Target, a helix-turn-helix conjugative transposon-like domain-containing protein from Bacillota (possibly one domain of it): MRNRKNQNELFSQNVRKSIFGSKQKLKTKTILLAVSGDTEALMEVVDTYKPYIEKLSMRVVMDENGHCREMVDETVKRSLEVGLIAAIMKFHPYI
Starting design, a 63-residue minibinder: SERSERSERERRRLEKLAQEIMYEMNGLADDEDDDDDGGDDDRRLVRSFIAFVARVFFRIAVA

Here is the predicted structure of the unmutated complex.
Amino acid sequence: MRNRKNQNELFSQNVRKSIFGSKQKLKTKTILLAVSGDTEALMEVVDTYKPYIEKLSMRVVMDENGHCREMVDETVKRSLEVGLIAAIMKFHPYI
Amino acid sequence: SERSERSERERRRLEKLAQEIMYEMNGLADDEDDDDDGGDDDRRLVRSFIAFVARVFFRIAVA
Repeated sequence: MRNRKNQNELFSQNVRKSIFGSKQKLKTKTILLAVSGDTEALMEVVDTYKPYIEKLSMRVVMDENGHCREMVDETVKRSLEVGLIAAIMKFHPYI
Repeated sequence: SERSERSERERRRLEKLAQEIMYEMNGLADDEDDDDDGGDDDRRLVRSFIAFVARVFFRIAVA
């Protein structure tokens, strides 16, 4: 299925861009605002690293029909998000 | 003990994943290496922040 292969490569490129954030770089201003507790800056940082957060929070679960599927564990994901936010406010830029 | 072995397998799996993510994030920091930006402090700040975030993910995911 040639179109299927092309879709897979295009999908992989889009996922890679999302995961790597290859042109999604945080500006110094955003980092400093997040460190000082600015909510929108904190959300921007979390959104930037969300693909990694989701990847780290994946687990295999069994559904009611006995089929295994990969799902994000929302408890682990929330722990990573909250832990990231708390750690950002402890980050010491330039010191 | 059998419980310790299962926990160790899960820890090693998460450690490998966290290490791969740290490699990707370090590569992201190199891609953001913009020498014509004129701000060495800005480049160092972004790199330090990315490394810091990678360490946070490792600590939380592995712990």

The site on the target is a largely nonpolar surface with a positively charged rim. Helical residues supply much of it: Thr28, Ile31 and Leu32; Val45, Thr48, Tyr49, Tyr52, Ile53, Lys55 and Leu56; and Leu80, Gly83, Leu84, Ala87 and Ile88. Loop residues Phe91, Pro93 and Tyr94 add an aromatic patch, while Lys23, Lys25 and Lys27 lie in a loop beside Leu26. The binder meets this surface with two helices joined by a long, acidic loop. In the starting design, helix 1 uses Leu17, Ile21, Glu24 and Met25 against the target's Tyr49, Tyr52, Lys55 and Leu56. Helix 2 lays down a longer nonpolar stripe, from Leu45 through Phe49, Val53 and Phe57 to Ile60.

Every structure and every result described here is computed, not measured, and whether any of these designs really binds is unknown. Each variant is compared with the working design, which at first is the starting design.

The first variant is A18S, on helix 1. It ranks about level with the working design, so Ala18 stays. The alanine makes only marginal contact with the target's Leu56, and the serine has no lasting contact at all. With so little touching the target before or after, a small polar side chain probably has little to gain or lose here.

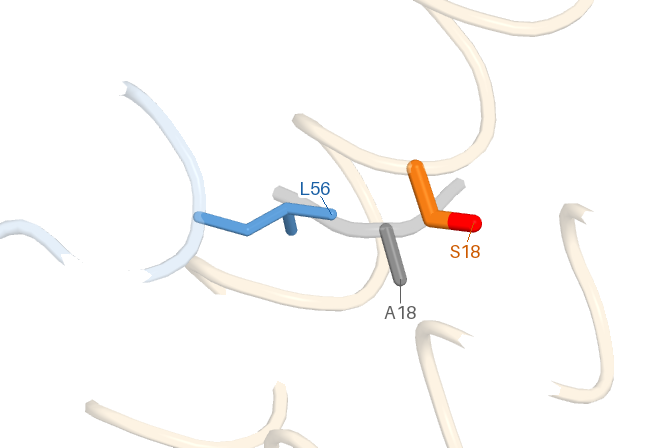
A18S on the binder, with the old side chain in gray, the new one in orange and the target's Leu56 in blue. Throughout, dashed lines are the polar contacts of just the one model drawn; the description keeps to bonds found in a majority of the models.

Next comes M25E, also on helix 1. This variant ranks worse, and Met25 is kept. In the working design, Met25 lies against the target's Tyr49 and Tyr52. With glutamate, the model does not settle on a reliable placement, so no new contacts can be read from it. A likely reason is that a charged side chain is a poor substitute for a nonpolar one against two aromatic rings.

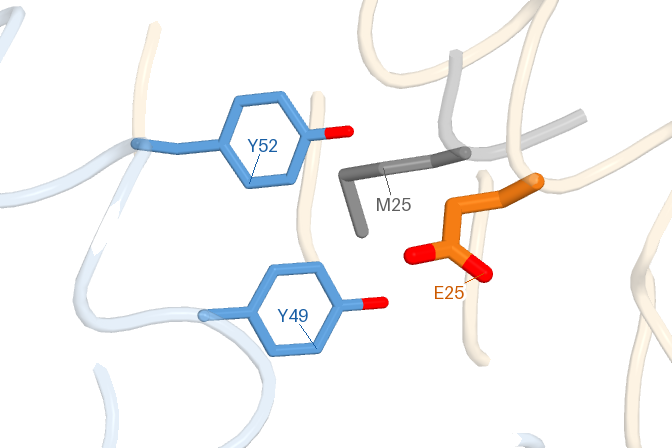
M25E on the binder, shown with the target's Tyr49 and Tyr52.

L17Q + E24D changes two helix 1 positions together. The pair ranks better than the working design, and both replacements are carried forward. Leu17 had rested on the target's Lys55 and Leu56; Gln17 makes only light contact with Lys55 and Glu70. Asp24 still touches Tyr52, as Glu24 did, and adds a hydrogen bond to it. Nearby, Leu14 now reaches Arg59, Ile21 reaches Lys55, and the backbone of Gly27 hydrogen-bonds to Lys25, while two helix 2 contacts are lost. The new polar contacts may contribute to the predicted gain, but the two replacements are not separated here.

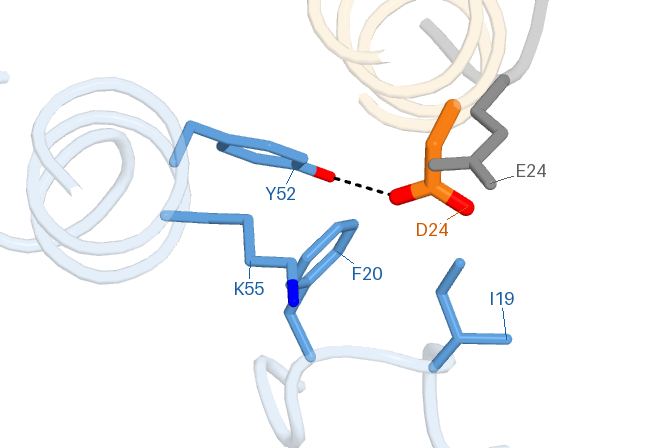
E24D on the binder, shown with the target's Ile19, Phe20, Tyr52 and Lys55.

E32K + D35K reverses two charges in the acidic loop. The predicted ranking is essentially unchanged, and the loop keeps its acids. Neither position has a steady contact with the target in the working design, and neither lysine finds one. These side chains are probably too detached from the interface for their charge to matter much.

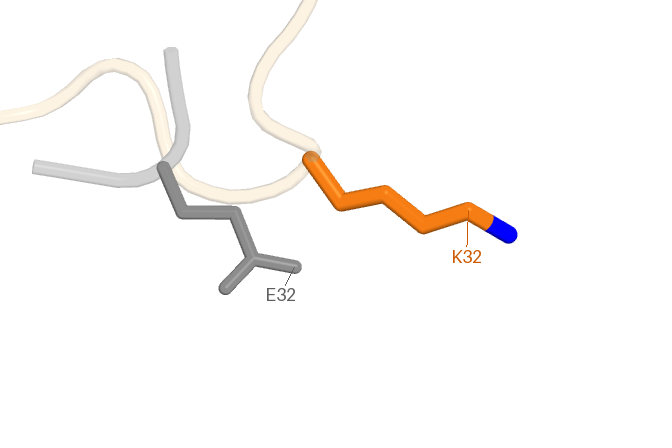
E32K in the binder's loop, with the old binder laid onto the new pose and no target residue close enough to be drawn.

V56T sits on helix 2, and it too comes out about even with the working design. Val56 stays. Both side chains touch the target's Gly83. Valine and threonine are similar in size, which may be why the exchange is tolerated despite threonine's added hydroxyl.

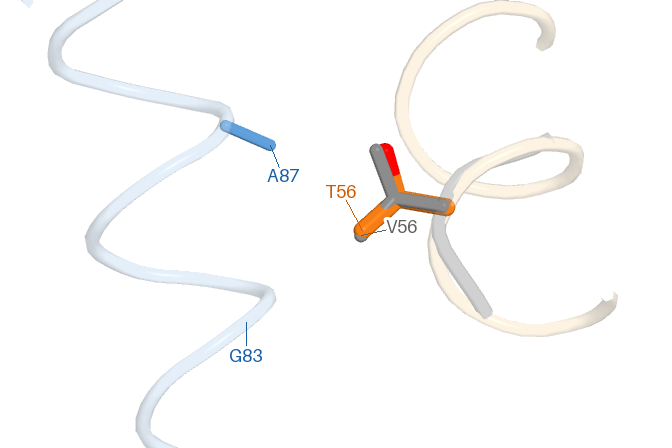
V56T on the binder, shown with the target's Gly83 and Ala87.

A61W puts the largest natural side chain near the end of helix 2. The variant is predicted to bind more weakly, and Ala61 remains. The alanine touches the target's Leu56, and its backbone hydrogen-bonds to Arg59. Tryptophan keeps the Leu56 contact and its side chain hydrogen-bonds to that residue's backbone, but the link to Arg59 is gone, as is Leu14's contact with the same arginine. The bulk of tryptophan probably costs more here than its one new hydrogen bond returns.

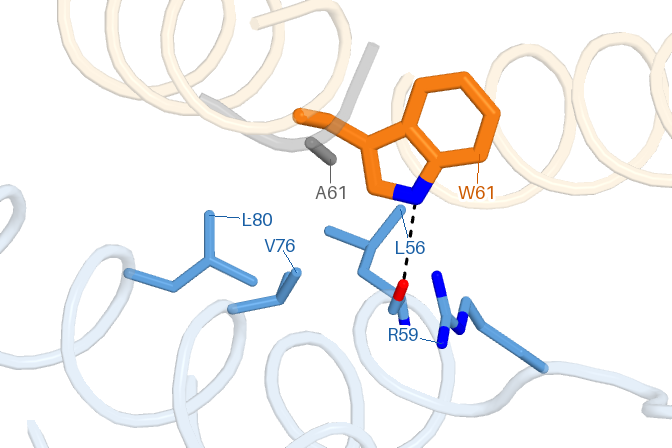
A61W on the binder, shown with the target's Leu56, Arg59, Val76 and Leu80.

D36N removes one negative charge from the loop. It makes no clear difference to the ranking, and Asp36 is retained. Neither the aspartate nor the asparagine has a steady contact with the target. The loss of a single charge away from the interface apparently counts for little.

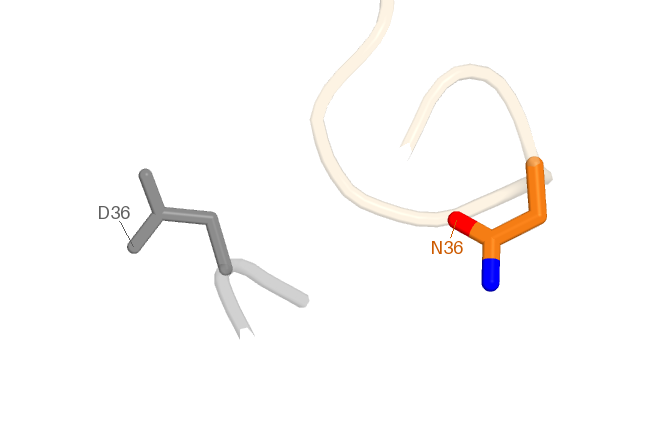
D36N in the binder's loop, with the old binder laid onto the new pose and no target residue close enough to be drawn.

L45M, near the start of helix 2, exchanges one nonpolar side chain for another. The result is a predicted gain, and Met45 joins the working design. Leu45 touches the target's Thr28, Phe91 and Pro93. Met45 keeps all three and adds Ile31, Leu32 and Tyr94. Elsewhere, Asp24 and Asp30 form salt bridges with Lys23 and Lys27, and Asp42 hydrogen-bonds to Tyr94. Methionine's longer, flexible, still nonpolar side chain plausibly suits this broad patch, although the added polar contacts may also play a part.

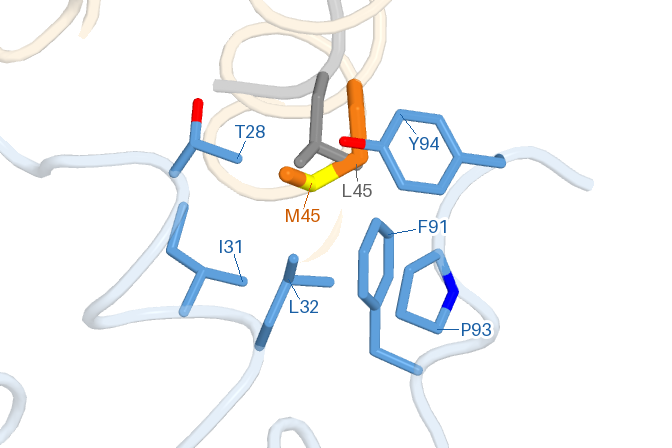
L45M on the binder, shown with the target's Thr28, Ile31, Leu32, Phe91, Pro93 and Tyr94.

Q17A + F57Y pairs a trimmed side chain on helix 1 with an added hydroxyl on helix 2. The variant ranks far worse, and neither replacement is kept. Ala17 rests on the target's Lys55, whereas Gln17 had only brushed Glu70. Tyr57 still touches Ile53, Leu56 and Leu84, but gives up Phe57's contacts with Tyr49 and Leu80. The Asp24 salt bridge with Lys23 disappears as well. A polar hydroxyl in a mostly nonpolar pocket is one possible cause, but the pair does not show how the loss divides between the two positions.

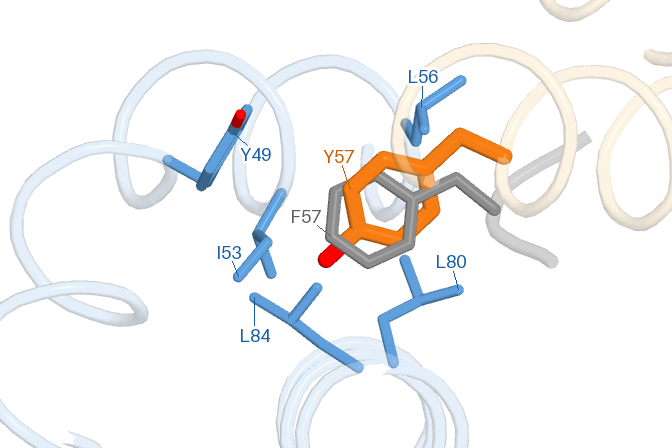
F57Y on the binder, shown with the target's Tyr49, Ile53, Leu56, Leu80 and Leu84.

G27K + D41I alters the end of helix 1 and the start of helix 2. Together they are expected to hurt binding, and both original residues stay. Gly27's backbone hydrogen bond to the target's Lys25 is lost; Lys27 of the binder has only a slight contact with the target's Arg16. Ile41 still touches Tyr94, as Asp41 did. The whole pose shifts, losing Asp24's salt bridge and Leu28's contacts with Leu26 while gaining some contacts elsewhere. Placing a lysine near a positively charged part of the target may be unfavorable, but the effect cannot be assigned to either replacement.

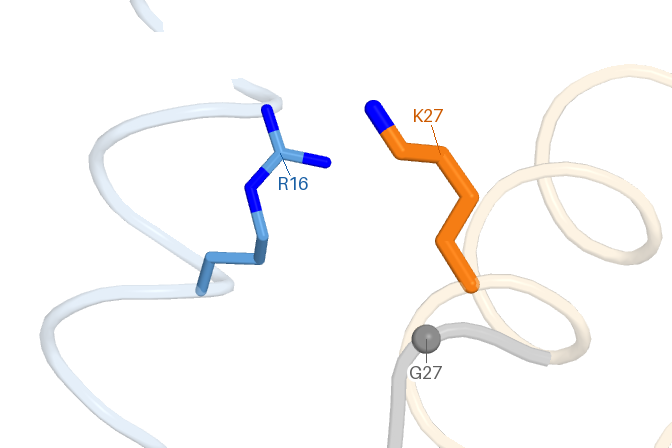
G27K on the binder, with the old binder laid onto the new pose and the target's Arg16 drawn.

D24E, on helix 1, lengthens the acid by one carbon and leaves its charge unchanged. The variant ranks worse, so Asp24 stays. That aspartate has a salt bridge with the target's Lys23, a backbone hydrogen bond to the same lysine, and a hydrogen bond to Tyr52. Glu24 keeps only its packing against Tyr52. Contacts made by Gly27 and Leu28 with the Lys25 and Leu26 loop also go, while Glu32, Val56 and Ile60 gain some. The shorter acid seems to fit this spot better, a matter of size rather than charge.

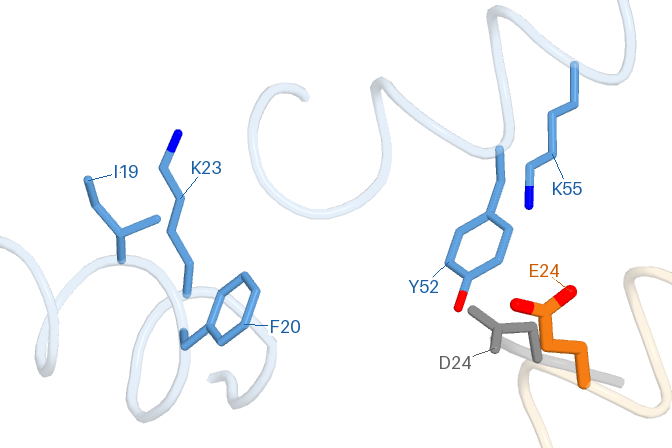
D24E on the binder, shown with the target's Ile19, Phe20, Lys23, Tyr52 and Lys55.

F52I replaces an aromatic ring on helix 2 with a smaller nonpolar side chain. There is no clear change in rank, and Phe52 is kept. The phenylalanine touches the target's Ala87, Lys90 and Phe91; isoleucine holds on to Phe91 alone. Asp24's salt bridge with Lys23 is also missing from this model, so losing that bridge does not by itself guarantee a worse ranking. Staying nonpolar may be enough at this position.

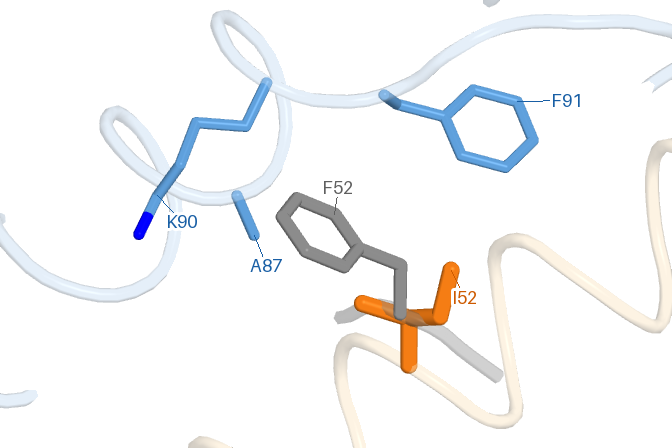
F52I on the binder, shown with the target's Ala87, Lys90 and Phe91.

L28M + D42L exchanges one nonpolar residue for another on helix 1 and removes an acid from helix 2. This combination ranks far below the working design, and neither replacement is adopted. Met28 retains all of Leu28's contacts, including the backbone pairing with the target's Leu26, and adds Gln24. Leu42, by contrast, loses Asp42's hydrogen bond to Tyr94 and only grazes Thr28 and Leu32. Asp24's salt bridge and Met45's contact with Thr28 go too. Replacing an acid with a side chain that cannot hydrogen-bond is a plausible part of the loss, though the pair leaves the shares unresolved.

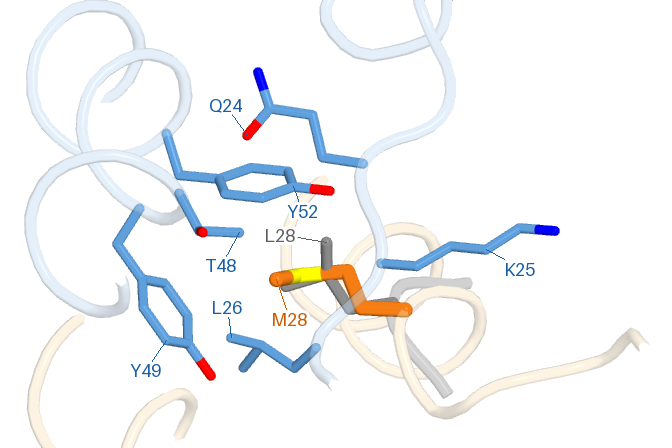
L28M on the binder, shown with the target's Gln24, Lys25, Leu26, Thr48, Tyr49 and Tyr52.

I21V trims one carbon from a nonpolar side chain on helix 1. The variant is predicted to bind more tightly, and Val21 enters the working design. Isoleucine and valine touch the same three target residues, Tyr52, Lys55 and Leu56. The contacts therefore do not explain the improvement; a slightly easier fit for the smaller side chain is possible, but remains a guess.

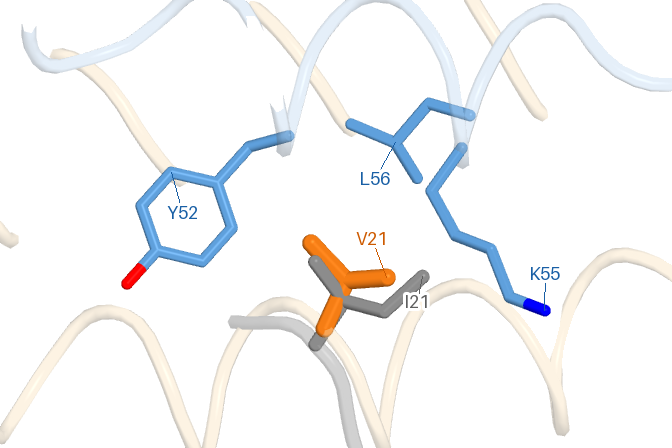
I21V on the binder, shown with the target's Tyr52, Lys55 and Leu56.

F57K returns to the middle of the helix 2 stripe, this time with a charged side chain. It ranks far worse, and Phe57 stays. The phenylalanine sits among the target's Tyr49, Ile53, Leu56, Leu80 and Leu84. With lysine, the model gives no dependable placement from which to read contacts. Burying a positive charge among so many nonpolar neighbors is likely to be costly, and here no second replacement shares the blame.

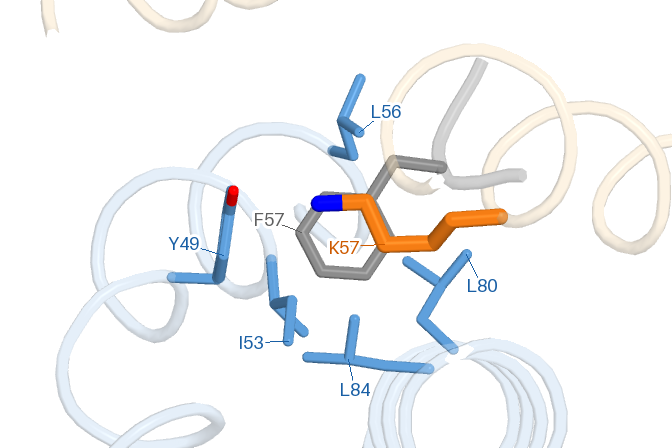
F57K on the binder, shown with the target's Tyr49, Ile53, Leu56, Leu80 and Leu84.

D24E + A51L tries the longer acid again, now beside Val21 and with a larger nonpolar residue on helix 2. The pair ranks about the same as the working design, which is left unchanged. Glu24 trades the contacts with Lys23 for a salt bridge with the target's Lys55, and still touches Tyr52. Position 51 has no steady contact with the target in either form. The new salt bridge may offset what is lost at Lys23, but a contribution from Leu51 or from the changed background cannot be excluded.

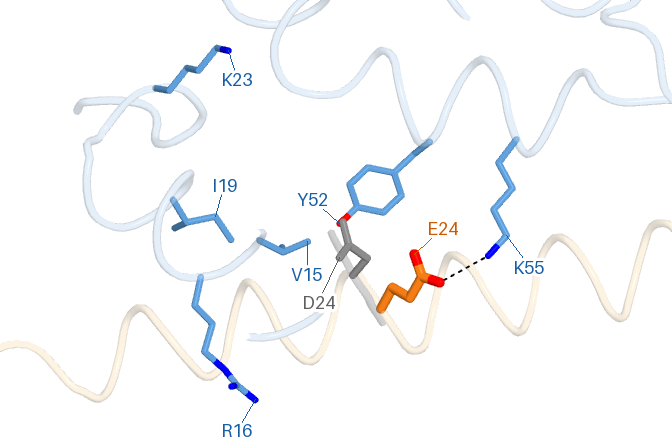
D24E on the binder, from the variant that also carries A51L, shown with the target's Val15, Arg16, Ile19, Lys23, Tyr52 and Lys55.

D41N neutralizes an acid at the start of helix 2. Its predicted ranking matches that of the working design, and Asp41 is kept. Both side chains rest against the target's Tyr94. Since size and contact barely change, the negative charge is probably not essential here.

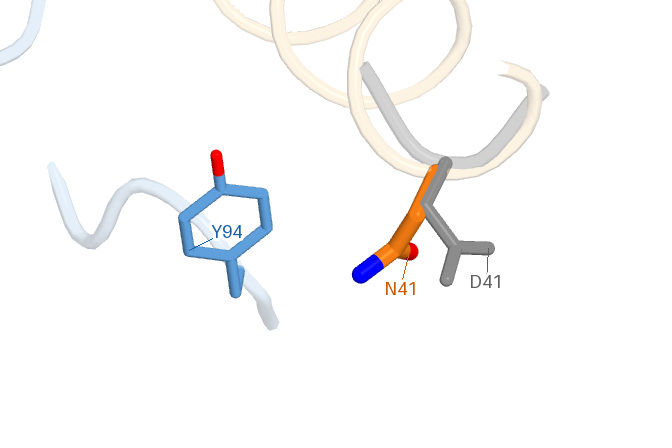
D41N on the binder, shown with the target's Tyr94.

The overall best is therefore the design carrying L17Q + E24D + L45M + I21V, which ranks far better than the starting design.
Best design: SERSERSERERRRLEKQAQEVMYDMNGLADDEDDDDDGGDDDRRMVRSFIAFVARVFFRIAVA

Its modelled interface is confident. On helix 1, Val21, Asp24, Met25 and Leu28 cover the target's Tyr49, Tyr52, Lys55 and Leu56 and reach the neighboring lysine loop; the side chain of Gln17 now hydrogen-bonds to the backbone of Lys55. On helix 2, Met45 and Phe49 cover the patch around Ile31 and Phe91, while Val53, Phe57 and Ile60 continue the stripe toward Leu80 and Leu84.

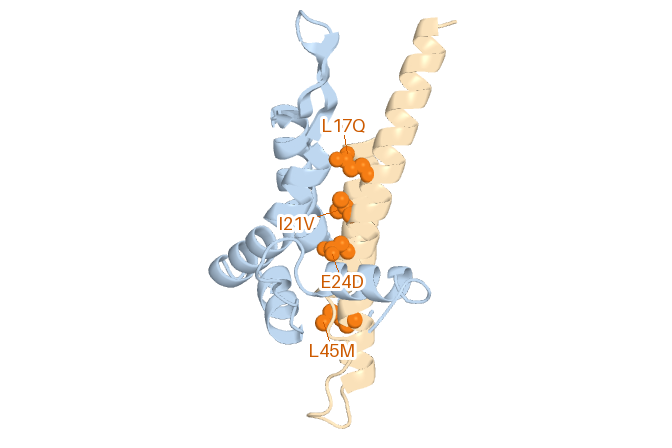
The whole final complex, with the target in pale blue, the binder in pale orange and the side chains that differ from the start shown as orange spheres.

What this target appears to want from a binder is a continuous nonpolar stripe with a few well-placed acids at its edge. The clearest anchor is position 57. The predictions favor phenylalanine there: lysine alone is strongly disfavored, and tyrosine also fares badly, though only in company with Q17A. Position 25 calls for a nonpolar side chain such as methionine, not glutamate. At position 45, methionine is favored over leucine, and at position 21, valine over isoleucine, even though the contacts do not show why. Position 52 accepts either phenylalanine or isoleucine.

Among the acids, aspartate at position 24 is the safer choice beside Lys23 and Tyr52. Glutamate ranks worse there alone but holds level when paired with A51L in a later background, so the preference is not absolute. Aspartate at position 42 is worth keeping for its hydrogen bond to Tyr94, with the caution that D42L was tried only alongside L28M. Glutamine at position 17 belongs to a favorable pair, but its own share is unknown.

Position 61 should stay small, since tryptophan is disfavored. Glycine at position 27 is a sensible default, although G27K was tested only together with D41I. Positions 18, 36, 41 and 56 tolerate the modest replacements tried, as does the loop when positions 32 and 35 both become lysine, so these are poor places to look for large gains. The predictions favor protecting the nonpolar stripe first, above all by keeping charge out of its center, and then adjusting size and polar contacts around its rim.